Engineer: We need both sequences first. What is the target, and what is the starting binder?

Analyst: The target is a DUF6165 family protein from Methylocystis sp. MJC1, possibly just one domain of it. The binder is a nanobody of 115 residues. Numbering simply counts along each chain, not by an antibody scheme.

Target sequence: MTNRQSISGNNEPLMLPASIGELFDRISILELKEHHIADVKKLSNVRQELKLLRETECRLRLATSDLASVRRELAEVNAALWAIEDEIRECERRGDFGSRFIELARSVYLQNDRRSALKYRLNQLCGSSLVEEKSYC
Starting nanobody: QVQLQESGGGLVQAGGSLRLSCAASGSIPSNAQFTWYRQAPGKQREWVATMIGDSIKFYASSVEGRFTLSRDNAKNTVYLQMNSLKPEDTAVYYCNLFQRRAFYWGQGTQVTVSS

A model of the two together, with the target as the first chain:
């Protein structure tokens, strides 16, 4: 239907719905940042956001075994994207735009396609039908 | 309708080597993504290694330096060379193909590493 961005007050933050797949995707990205970031202030901010998202996950009381497997696949895709983008930046720094650079650049969108498919599977495993039933009432 | 067939599993002593094959039927794009997973009894399936196209390879830390991916495009086959095998590598190994927004799974091949 109409995609509305409701603003309930002049100074209140805009709140948007997020899927379960988006929740887990963000958790996995923050876990990578936590592992790689050395800056103490940035790391503190990452850990605070991660704590809030994990509390949200806990409140959802999600069933676990198939979910855990797909979450690990999503985390590995995000780790691969992290490594690919690091290597692309190194190629850029060296001015090396040969076949390796092209393969890396193509891999970004291929991995993003896989990431999207995994997020979709997470939404299905976490009971998208329950959310849809409430939406259709 | 792509079908995957894993082969090359078996029983090997610790320190030994095996080479797994994952052969795909049908037409496979050069940019297809092949992934090996493994599942030990009573454990959850774990990621082992991913190959994107011809040259982009990633490995789980538990296998890095011991396992090597390769690809034979003429045979539509990806290989996992497993060296310095440990009892902890004992599992059913599954090949996964991701292409055109779909996942395809093989039936698995058993690897057993005795001490």
């Amino acid at each position: 239907m109409t995609n509305r961005q409701s603003i309930s007050g002049n100074n209140e933050p805009l709140m948007l719905p997020a899927s379960i797949g988006e929740l887990f995707d963000r958790i996995s990205i923050l876990e990578l940042k936590e592992h790689h970031i050395a800056d103490v202030k940035k790391l503190s901010n990452v850990r605070q956001e991660l704590k809030l998202l994990r509390e949200t996950e806990c409140r959802l009381r999600l069933a676990t075994s198939d979910l855990a497997s797909v979450r690990r696949e999503l985390a590995e895709v995000n780790a691969a994207l992290w490594a690919i983008e690091d290597e692309i930046r190194e190629c850029e720094r060296r001015g090396d735009f040969g076949s390796r650079f092209i393969e890396l650049a193509r891999s970004v969108y291929l991995q993003n396609d896989r990431r999207s498919a995994l997020k979709y599977r997470l939404n299905q495993l976490c009971g998208s039908s329950l959310v849809e039933e409430k939406s259709y009432c | 309708q792509v079908q995957l067939q894993e082969s090359g599993g078996g029983l090997v002593q610790a320190g030994g080597s095996l080479r797994l094959s994952c052969a795909a039927s049908g037409s496979i794009p050069s940019n297809a993504q092949f992934t090996w997973y493994r599942q030990a009894p009573g454990k959850q399936r774990e990621w082992v290694a991913t190959m994107i196209g011809d040259s982009i390879k990633f490995y789980a830390s538990s296998v890095e330096g011991r396992f090597t991916l390769s690809r034979d495009n003429a045979k539509n086959t990806v290989y996992l060379q497993m060296n310095s095998l440990k009892p902890e590598d004992t599992a059913v190994y599954y090949c996964n193909l991701f292409q055109r927004r779909a996942f395809y799974w093989g039936q698995g091949t058993q690897v057993t590493v005795s001490s």

Engineer: Where on the target is the site, and how far can we trust the answers?

Analyst: The modelled site is helical, running through target residues Arg72 to Ile84 and Arg100 to Arg121. It mixes charged side chains, such as Glu76, Glu103, Asp113 and Arg114, with small or greasy ones, such as Ala80, Leu110 and Ala117. Structures and verdicts alike are computed: they express how good an interface is predicted to be, and no experiment stands behind them. The starting binder has no reliably predicted placement on the target, so its contacts can't be read.

Engineer: The first mutant pairs S55N in CDR2 with F98V in CDR3. Asparagine is a bulkier polar residue than serine; valine gives up phenylalanine's ring. With no readable contacts for either old residue, what is the change in predicted affinity?

Analyst: Predicted affinity falls, plainly, so the start remains the incumbent. The mutant has no dependable pose either. Losing the aromatic ring at 98 may matter, but the pair can't be separated.

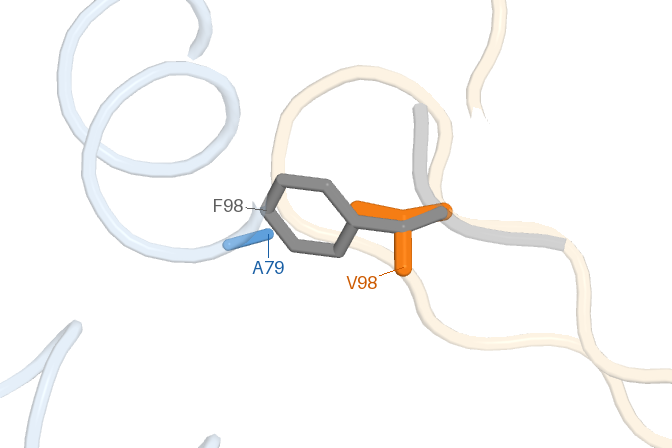
Close-up of F98V, with the old binder laid onto the new pose: old side chain gray, new one orange, target residue Ala79 blue. Only one of the repeated predictions is pictured each time, with dashes for its possible hydrogen bonds; a bond that most other predictions lack is treated as absent in the text.

Engineer: Next, T35L in CDR1 with F98M in CDR3. Both new side chains are flexible and greasy, and the old contacts are still unknown. Does this confer improved recognition of the target?

Analyst: No, recognition is predicted to worsen, again plainly. The incumbent is unchanged. Neither design has a pose firm enough to show contacts, so nothing here explains the drop or divides the blame.

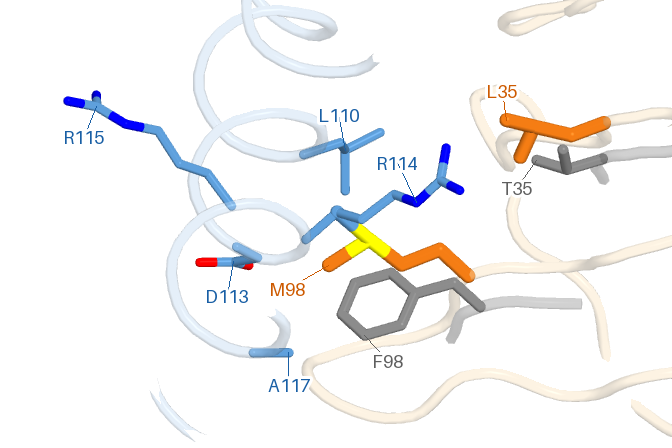
Close-up of T35L and F98M, with target residues Leu110, Asp113, Arg114, Arg115 and Ala117.

Engineer: Now two neighbors in CDR1, Q33M and F34M. One substitution removes an amide, the other a ring, and neither old residue has a readable contact. Should this mutant be considered a downgrade from the incumbent?

Analyst: Yes, a plain downgrade by prediction, and the start stays in place. The new methionines have no trustworthy contacts. Methionine can't hydrogen-bond as glutamine's amide can, which is one possible reason, though F34M may equally be responsible.

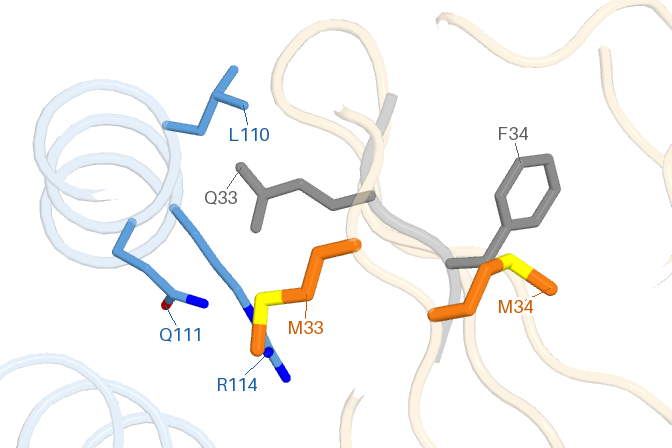
Close-up of Q33M and F34M, with target residues Leu110, Gln111 and Arg114.

Engineer: Q33E keeps the size of the CDR1 glutamine but adds a negative charge, and S55W puts a large aromatic in CDR2. The old contacts remain unresolved. How does the pair alter the interaction between binder and target?

Analyst: The modelled interaction is diminished, by a plain margin, and the incumbent holds. No confident contacts appear for Glu33 or Trp55, so the cause stays open.

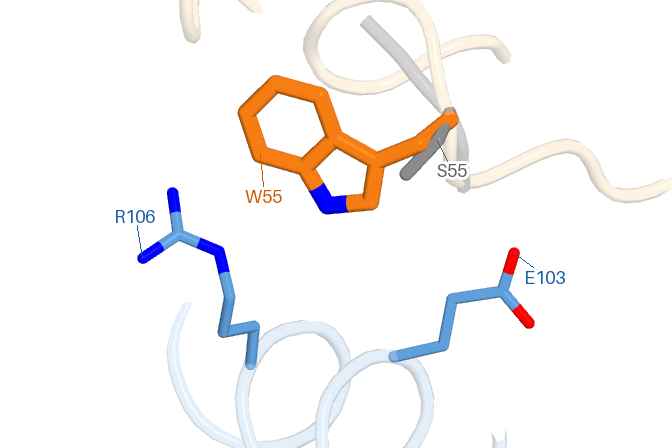
Close-up of S55W, with the old binder laid onto the new pose and target residues Glu103 and Arg106 drawn.

Engineer: The same two positions again, with Q33F and S55Q: an aromatic in CDR1 and a longer polar side chain in CDR2. We still can't see what Gln33 or Ser55 touches. If the binder carried both, would its binding get stronger?

Analyst: No, it would be expected to weaken instead, plainly. The start is still the incumbent. This mutant also lacks a dependable pose, and the contacts offer no explanation.

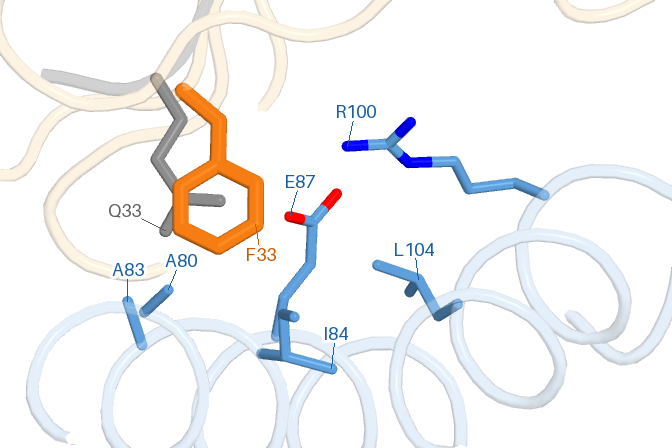
Close-up of Q33F, with the old binder laid onto the new pose and target residues Ala80, Ala83, Ile84, Glu87, Arg100 and Leu104 drawn.

Engineer: A single substitution now: T35W, at the CDR1 position where leucine has been tried. Thr35 has no readable contact, and tryptophan is far larger. Does this mutant bind more tightly or more loosely than the incumbent?

Analyst: More tightly, by a large predicted margin, so T35W is carried forward. The complex now has a confident pose, in which Trp35 lies against the target's Glu76, Val77 and Arg114. The likely reason is its broad aromatic surface, which can cover several side chains at once.

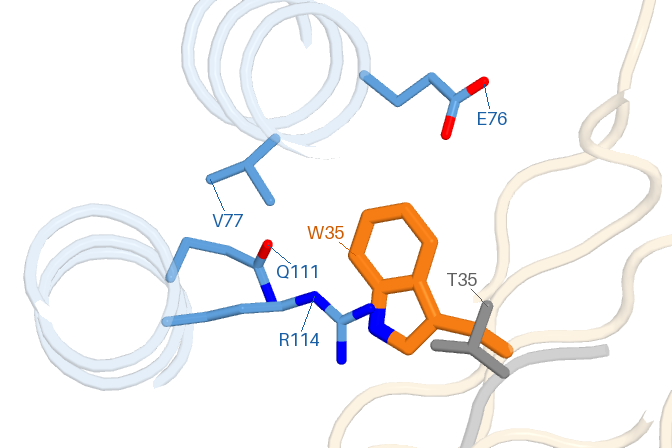
Close-up of T35W, with target residues Glu76, Val77, Gln111 and Arg114.

Engineer: With contacts visible, consider W35H plus F98P. Trp35 covers Glu76, Val77 and Arg114, while Phe98 in CDR3 sits against Asp113, Arg114 and Ala117. What is the change in predicted affinity?

Analyst: Predicted affinity falls a long way, and the T35W design remains the incumbent. The confident pose disappears, so His35 and Pro98 have no contacts to report. Both replacements offer less surface than the aromatics they replace, a plausible cause, but the two effects are entangled.

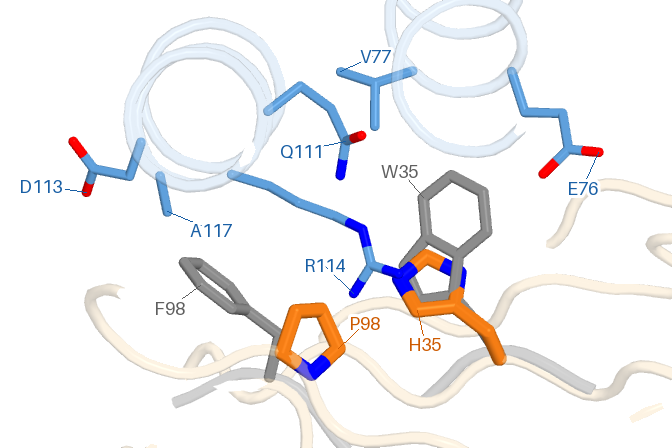
Close-up of W35H and F98P, laid onto the earlier design's pose, with target residues Glu76, Val77, Gln111, Asp113, Arg114 and Ala117.

Engineer: Next, G53T in CDR2 with R101W in CDR3. Gly53 makes no steady contact, but Arg101 forms a salt bridge with the target's Asp113, which tryptophan would give up. Does the pair confer improved recognition?

Analyst: Yes, recognition is predicted to improve, by a plain margin, and both substitutions are carried forward. Thr53 hydrogen-bonds to Glu103, and Trp101 rests on Asp113, Ser116 and Ala117. There are losses: Gln33 no longer lies against Arg114, and Ser55 drops a hydrogen bond to Glu103. Presumably the added contacts outweigh the lost salt bridge, though neither substitution can claim the gain alone.

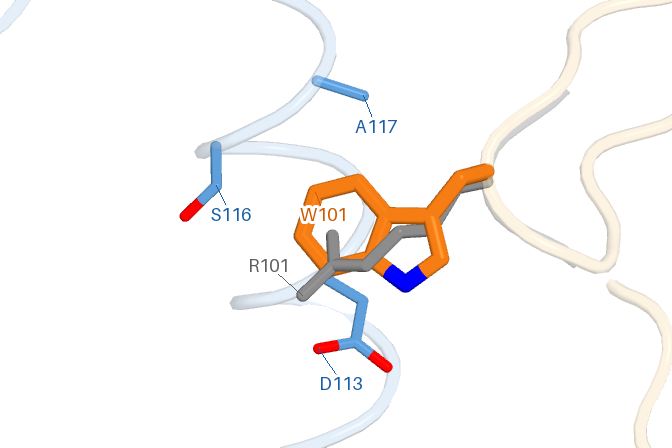
Close-up of R101W, with target residues Asp113, Ser116 and Ala117.

Engineer: Suppose two positions go back to their starting residues, W35T and T53G, while Trp101 stays. That gives up Trp35's contacts with Glu76, Val77 and Arg114, and Thr53's hydrogen bond to Glu103. Is this a downgrade from the incumbent?

Analyst: Yes, a severe one by prediction, and the incumbent keeps both residues. Thr35 hydrogen-bonds to Arg114, and Gly53 has no steady contact. Elsewhere, Gln33 packs against Arg114, Tyr37 hydrogen-bonds to it, and Ser55 bonds to Glu103, but Ile56 leaves Arg100 and Asn96 loses its hydrogen bond to Arg114. The new polar contacts evidently don't compensate. Loss of tryptophan's surface is the likelier cause, since Gly53 was present in the earlier confident design, but this pair doesn't prove it.

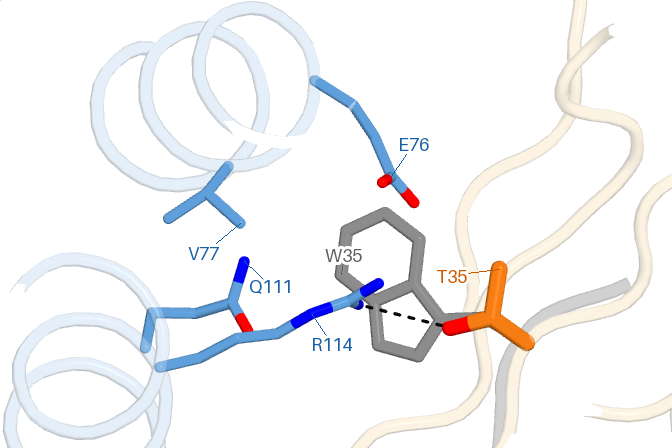
Close-up of W35T, with target residues Glu76, Val77, Gln111 and Arg114.

Engineer: I52F changes one CDR2 residue. Ile52 nestles against Ser107, Leu110 and Gln111 on the target, and phenylalanine is also greasy, but bigger and aromatic. How does it alter the interaction?

Analyst: The predicted interaction is greatly diminished, and Ile52 stays. The model no longer settles on a reliable pose. Since hydrophobic character is kept, the larger ring may simply not fit where isoleucine does.

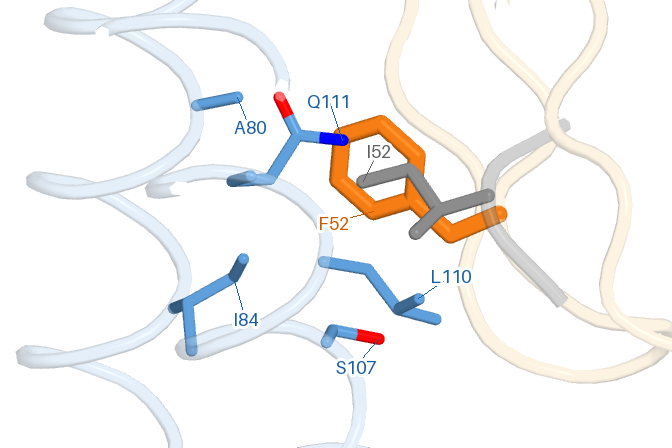
Close-up of I52F, with target residues Ala80, Ile84, Ser107, Leu110 and Gln111.

Engineer: W35R stands alone too. It trades the aromatic that touches Glu76, Val77 and Arg114 for a positive charge, with an acid and a base both nearby. Would binding get stronger?

Analyst: No, it would be expected to weaken dramatically, so Trp35 remains. Arg35 has no dependable contacts. Because nothing else changes, this result does isolate position 35. Arginine lacks tryptophan's aromatic surface and brings a charge that Arg114 would repel, a reasonable explanation despite Glu76 being close.

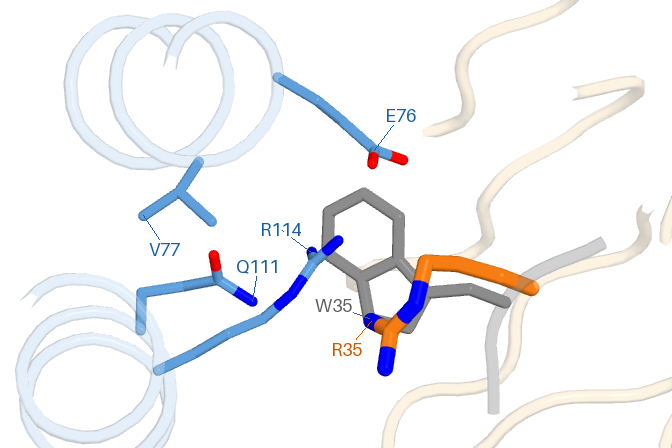
Close-up of W35R, with target residues Glu76, Val77, Gln111 and Arg114.

Engineer: Now F58Y in CDR2 with F103H in CDR3. Phe58 rests on Ala80, Ala83 and Ile84; Phe103 covers Arg114, Ala117 and Leu118. Tyrosine adds only a hydroxyl, while histidine is smaller and more polar. Tighter or looser than the incumbent?

Analyst: Much looser, by prediction, and both phenylalanines stay. The confident pose is lost. Histidine may be a poor substitute beside Ala117 and Leu118, but F58Y could also contribute.

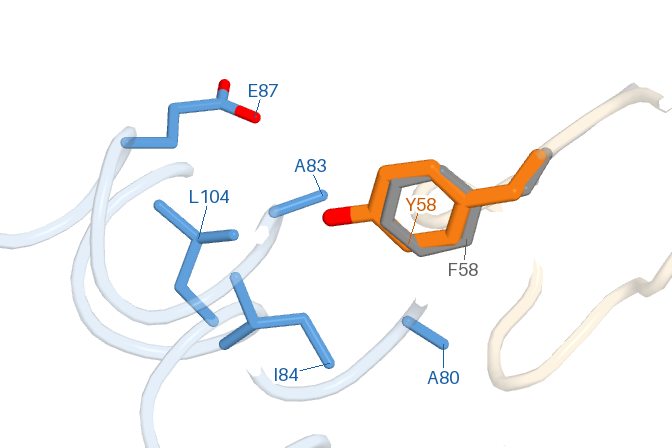
Close-up of F58Y, with target residues Ala80, Ala83, Ile84, Glu87 and Leu104.

Engineer: N31E in CDR1 comes with F58Q in CDR2. Asn31 packs against Leu110, and Phe58 still covers Ala80, Ala83 and Ile84. One substitution adds a charge, the other swaps a ring for an amide. What happens to predicted affinity?

Analyst: Predicted affinity rises, by a plain margin, and both are carried forward. Gln58 hydrogen-bonds to the backbone of Ala80 and still packs against that residue, while Glu31 has only a marginal contact with Leu110. Gln33 gains a hydrogen bond to Gln111 and Phe103 reaches Arg121, although Ile56 leaves Ser107. The new hydrogen bonds may repay the lost greasy contact, but the two substitutions can't be credited separately.

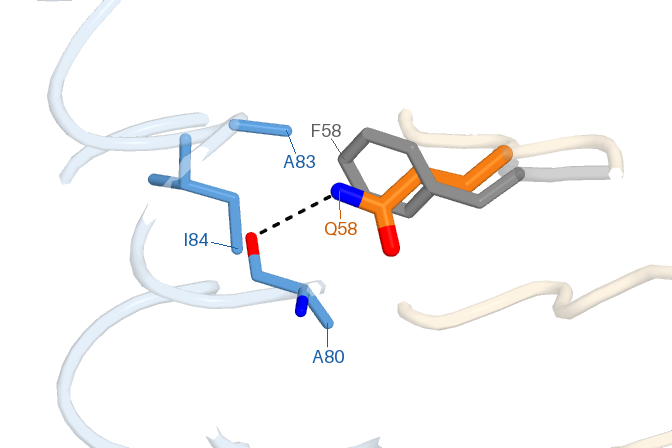
Close-up of F58Q, with target residues Ala80, Ala83 and Ile84.

Engineer: Q33K and F98L come next. Gln33 hydrogen-bonds to the backbone of Leu110 and to Gln111, and packs on Leu110; Phe98 sits on Asp113, Arg114 and Ala117. Lysine is longer and charged, leucine greasy but ringless. Does recognition improve?

Analyst: No, recognition is predicted to worsen severely, and the incumbent is unchanged. Neither new residue has a reliable contact. Lysine's charge or leucine's missing ring could be at fault; the pair doesn't say which.

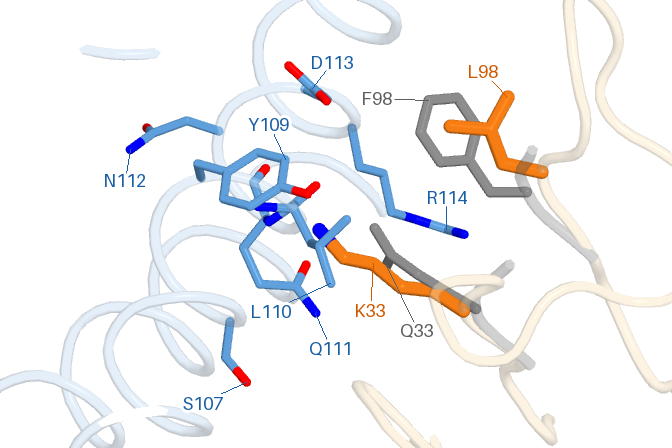
Close-up of Q33K and F98L, laid onto the earlier design's pose, with target residues Ser107, Tyr109, Leu110, Gln111, Asn112, Asp113 and Arg114.

Engineer: And Q33F by itself? It removes the amide that bonds to Leu110's backbone and to Gln111, but offers a ring to Leu110. Is it a downgrade?

Analyst: Yes, a large one by prediction, and Gln33 stays. The confident pose vanishes. With no other change involved, position 33 is clearly sensitive, probably because phenylalanine's side chain can't hydrogen-bond.

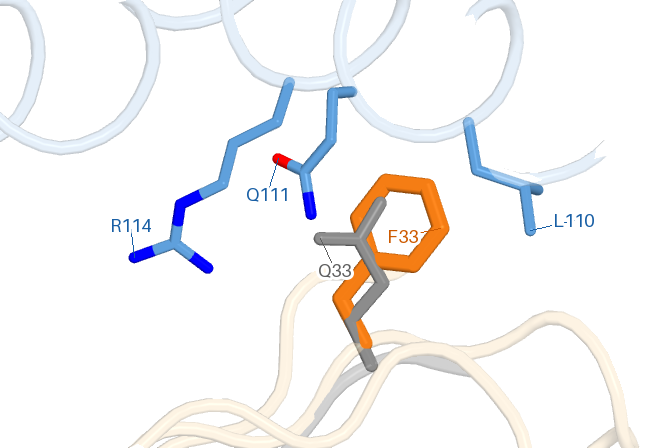
Close-up of Q33F, laid onto the earlier design's pose, with target residues Leu110, Gln111 and Arg114.

Engineer: Which design finishes as the best?

Analyst: The mutant that added N31E and F58Q, which also carries T35W, G53T and R101W. It is predicted to be far better than the start, with a confident interface, though whether it really binds is unknown.

Final nanobody: QVQLQESGGGLVQAGGSLRLSCAASGSIPSEAQFWWYRQAPGKQREWVATMITDSIKQYASSVEGRFTLSRDNAKNTVYLQMNSLKPEDTAVYYCNLFQRWAFYWGQGTQVTVSS

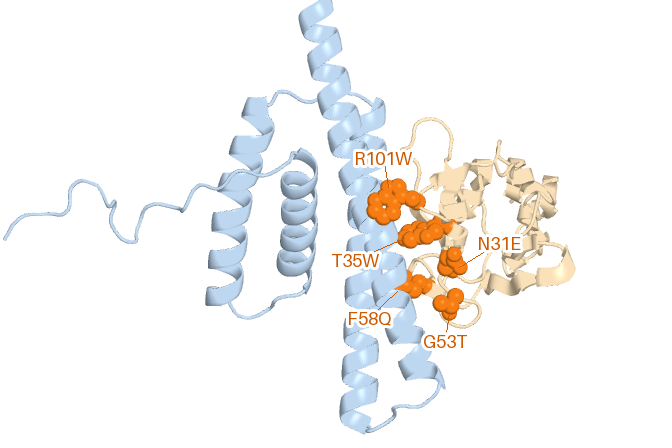
The whole final complex, target pale blue and binder pale orange, with the side chains that differ from the start as orange spheres.

Engineer: So what does this target want from a binder?

Analyst: The predictions favor a large aromatic at binder position 35, where tryptophan covers Glu76, Val77 and Arg114. Arginine fails there alone, and leucine, histidine and threonine fail in company. Position 33 wants glutamine, for its hydrogen bonds to Leu110's backbone and Gln111: phenylalanine fails alone, and methionine, glutamate and lysine fail in pairs. Position 52 wants isoleucine's compact greasy shape against Ser107, Leu110 and Gln111, not a bulkier ring.

Other lessons are less certain. Phenylalanine at 98 suits Asp113, Arg114 and Ala117, and valine, methionine, proline and leucine all do worse, but always beside another substitution. The same caution covers Phe103, tested only as histidine, and Ser55, where asparagine, tryptophan and glutamine all lose. Thr53, bonded to Glu103, and Trp101, resting on Ser116 and Ala117, are favored as a pair, as are Glu31 and Gln58, with Gln58 the one making the clear contact, at Ala80. Above all, avoid trading the central aromatics for small or charged side chains, or Gln33 for a greasy one.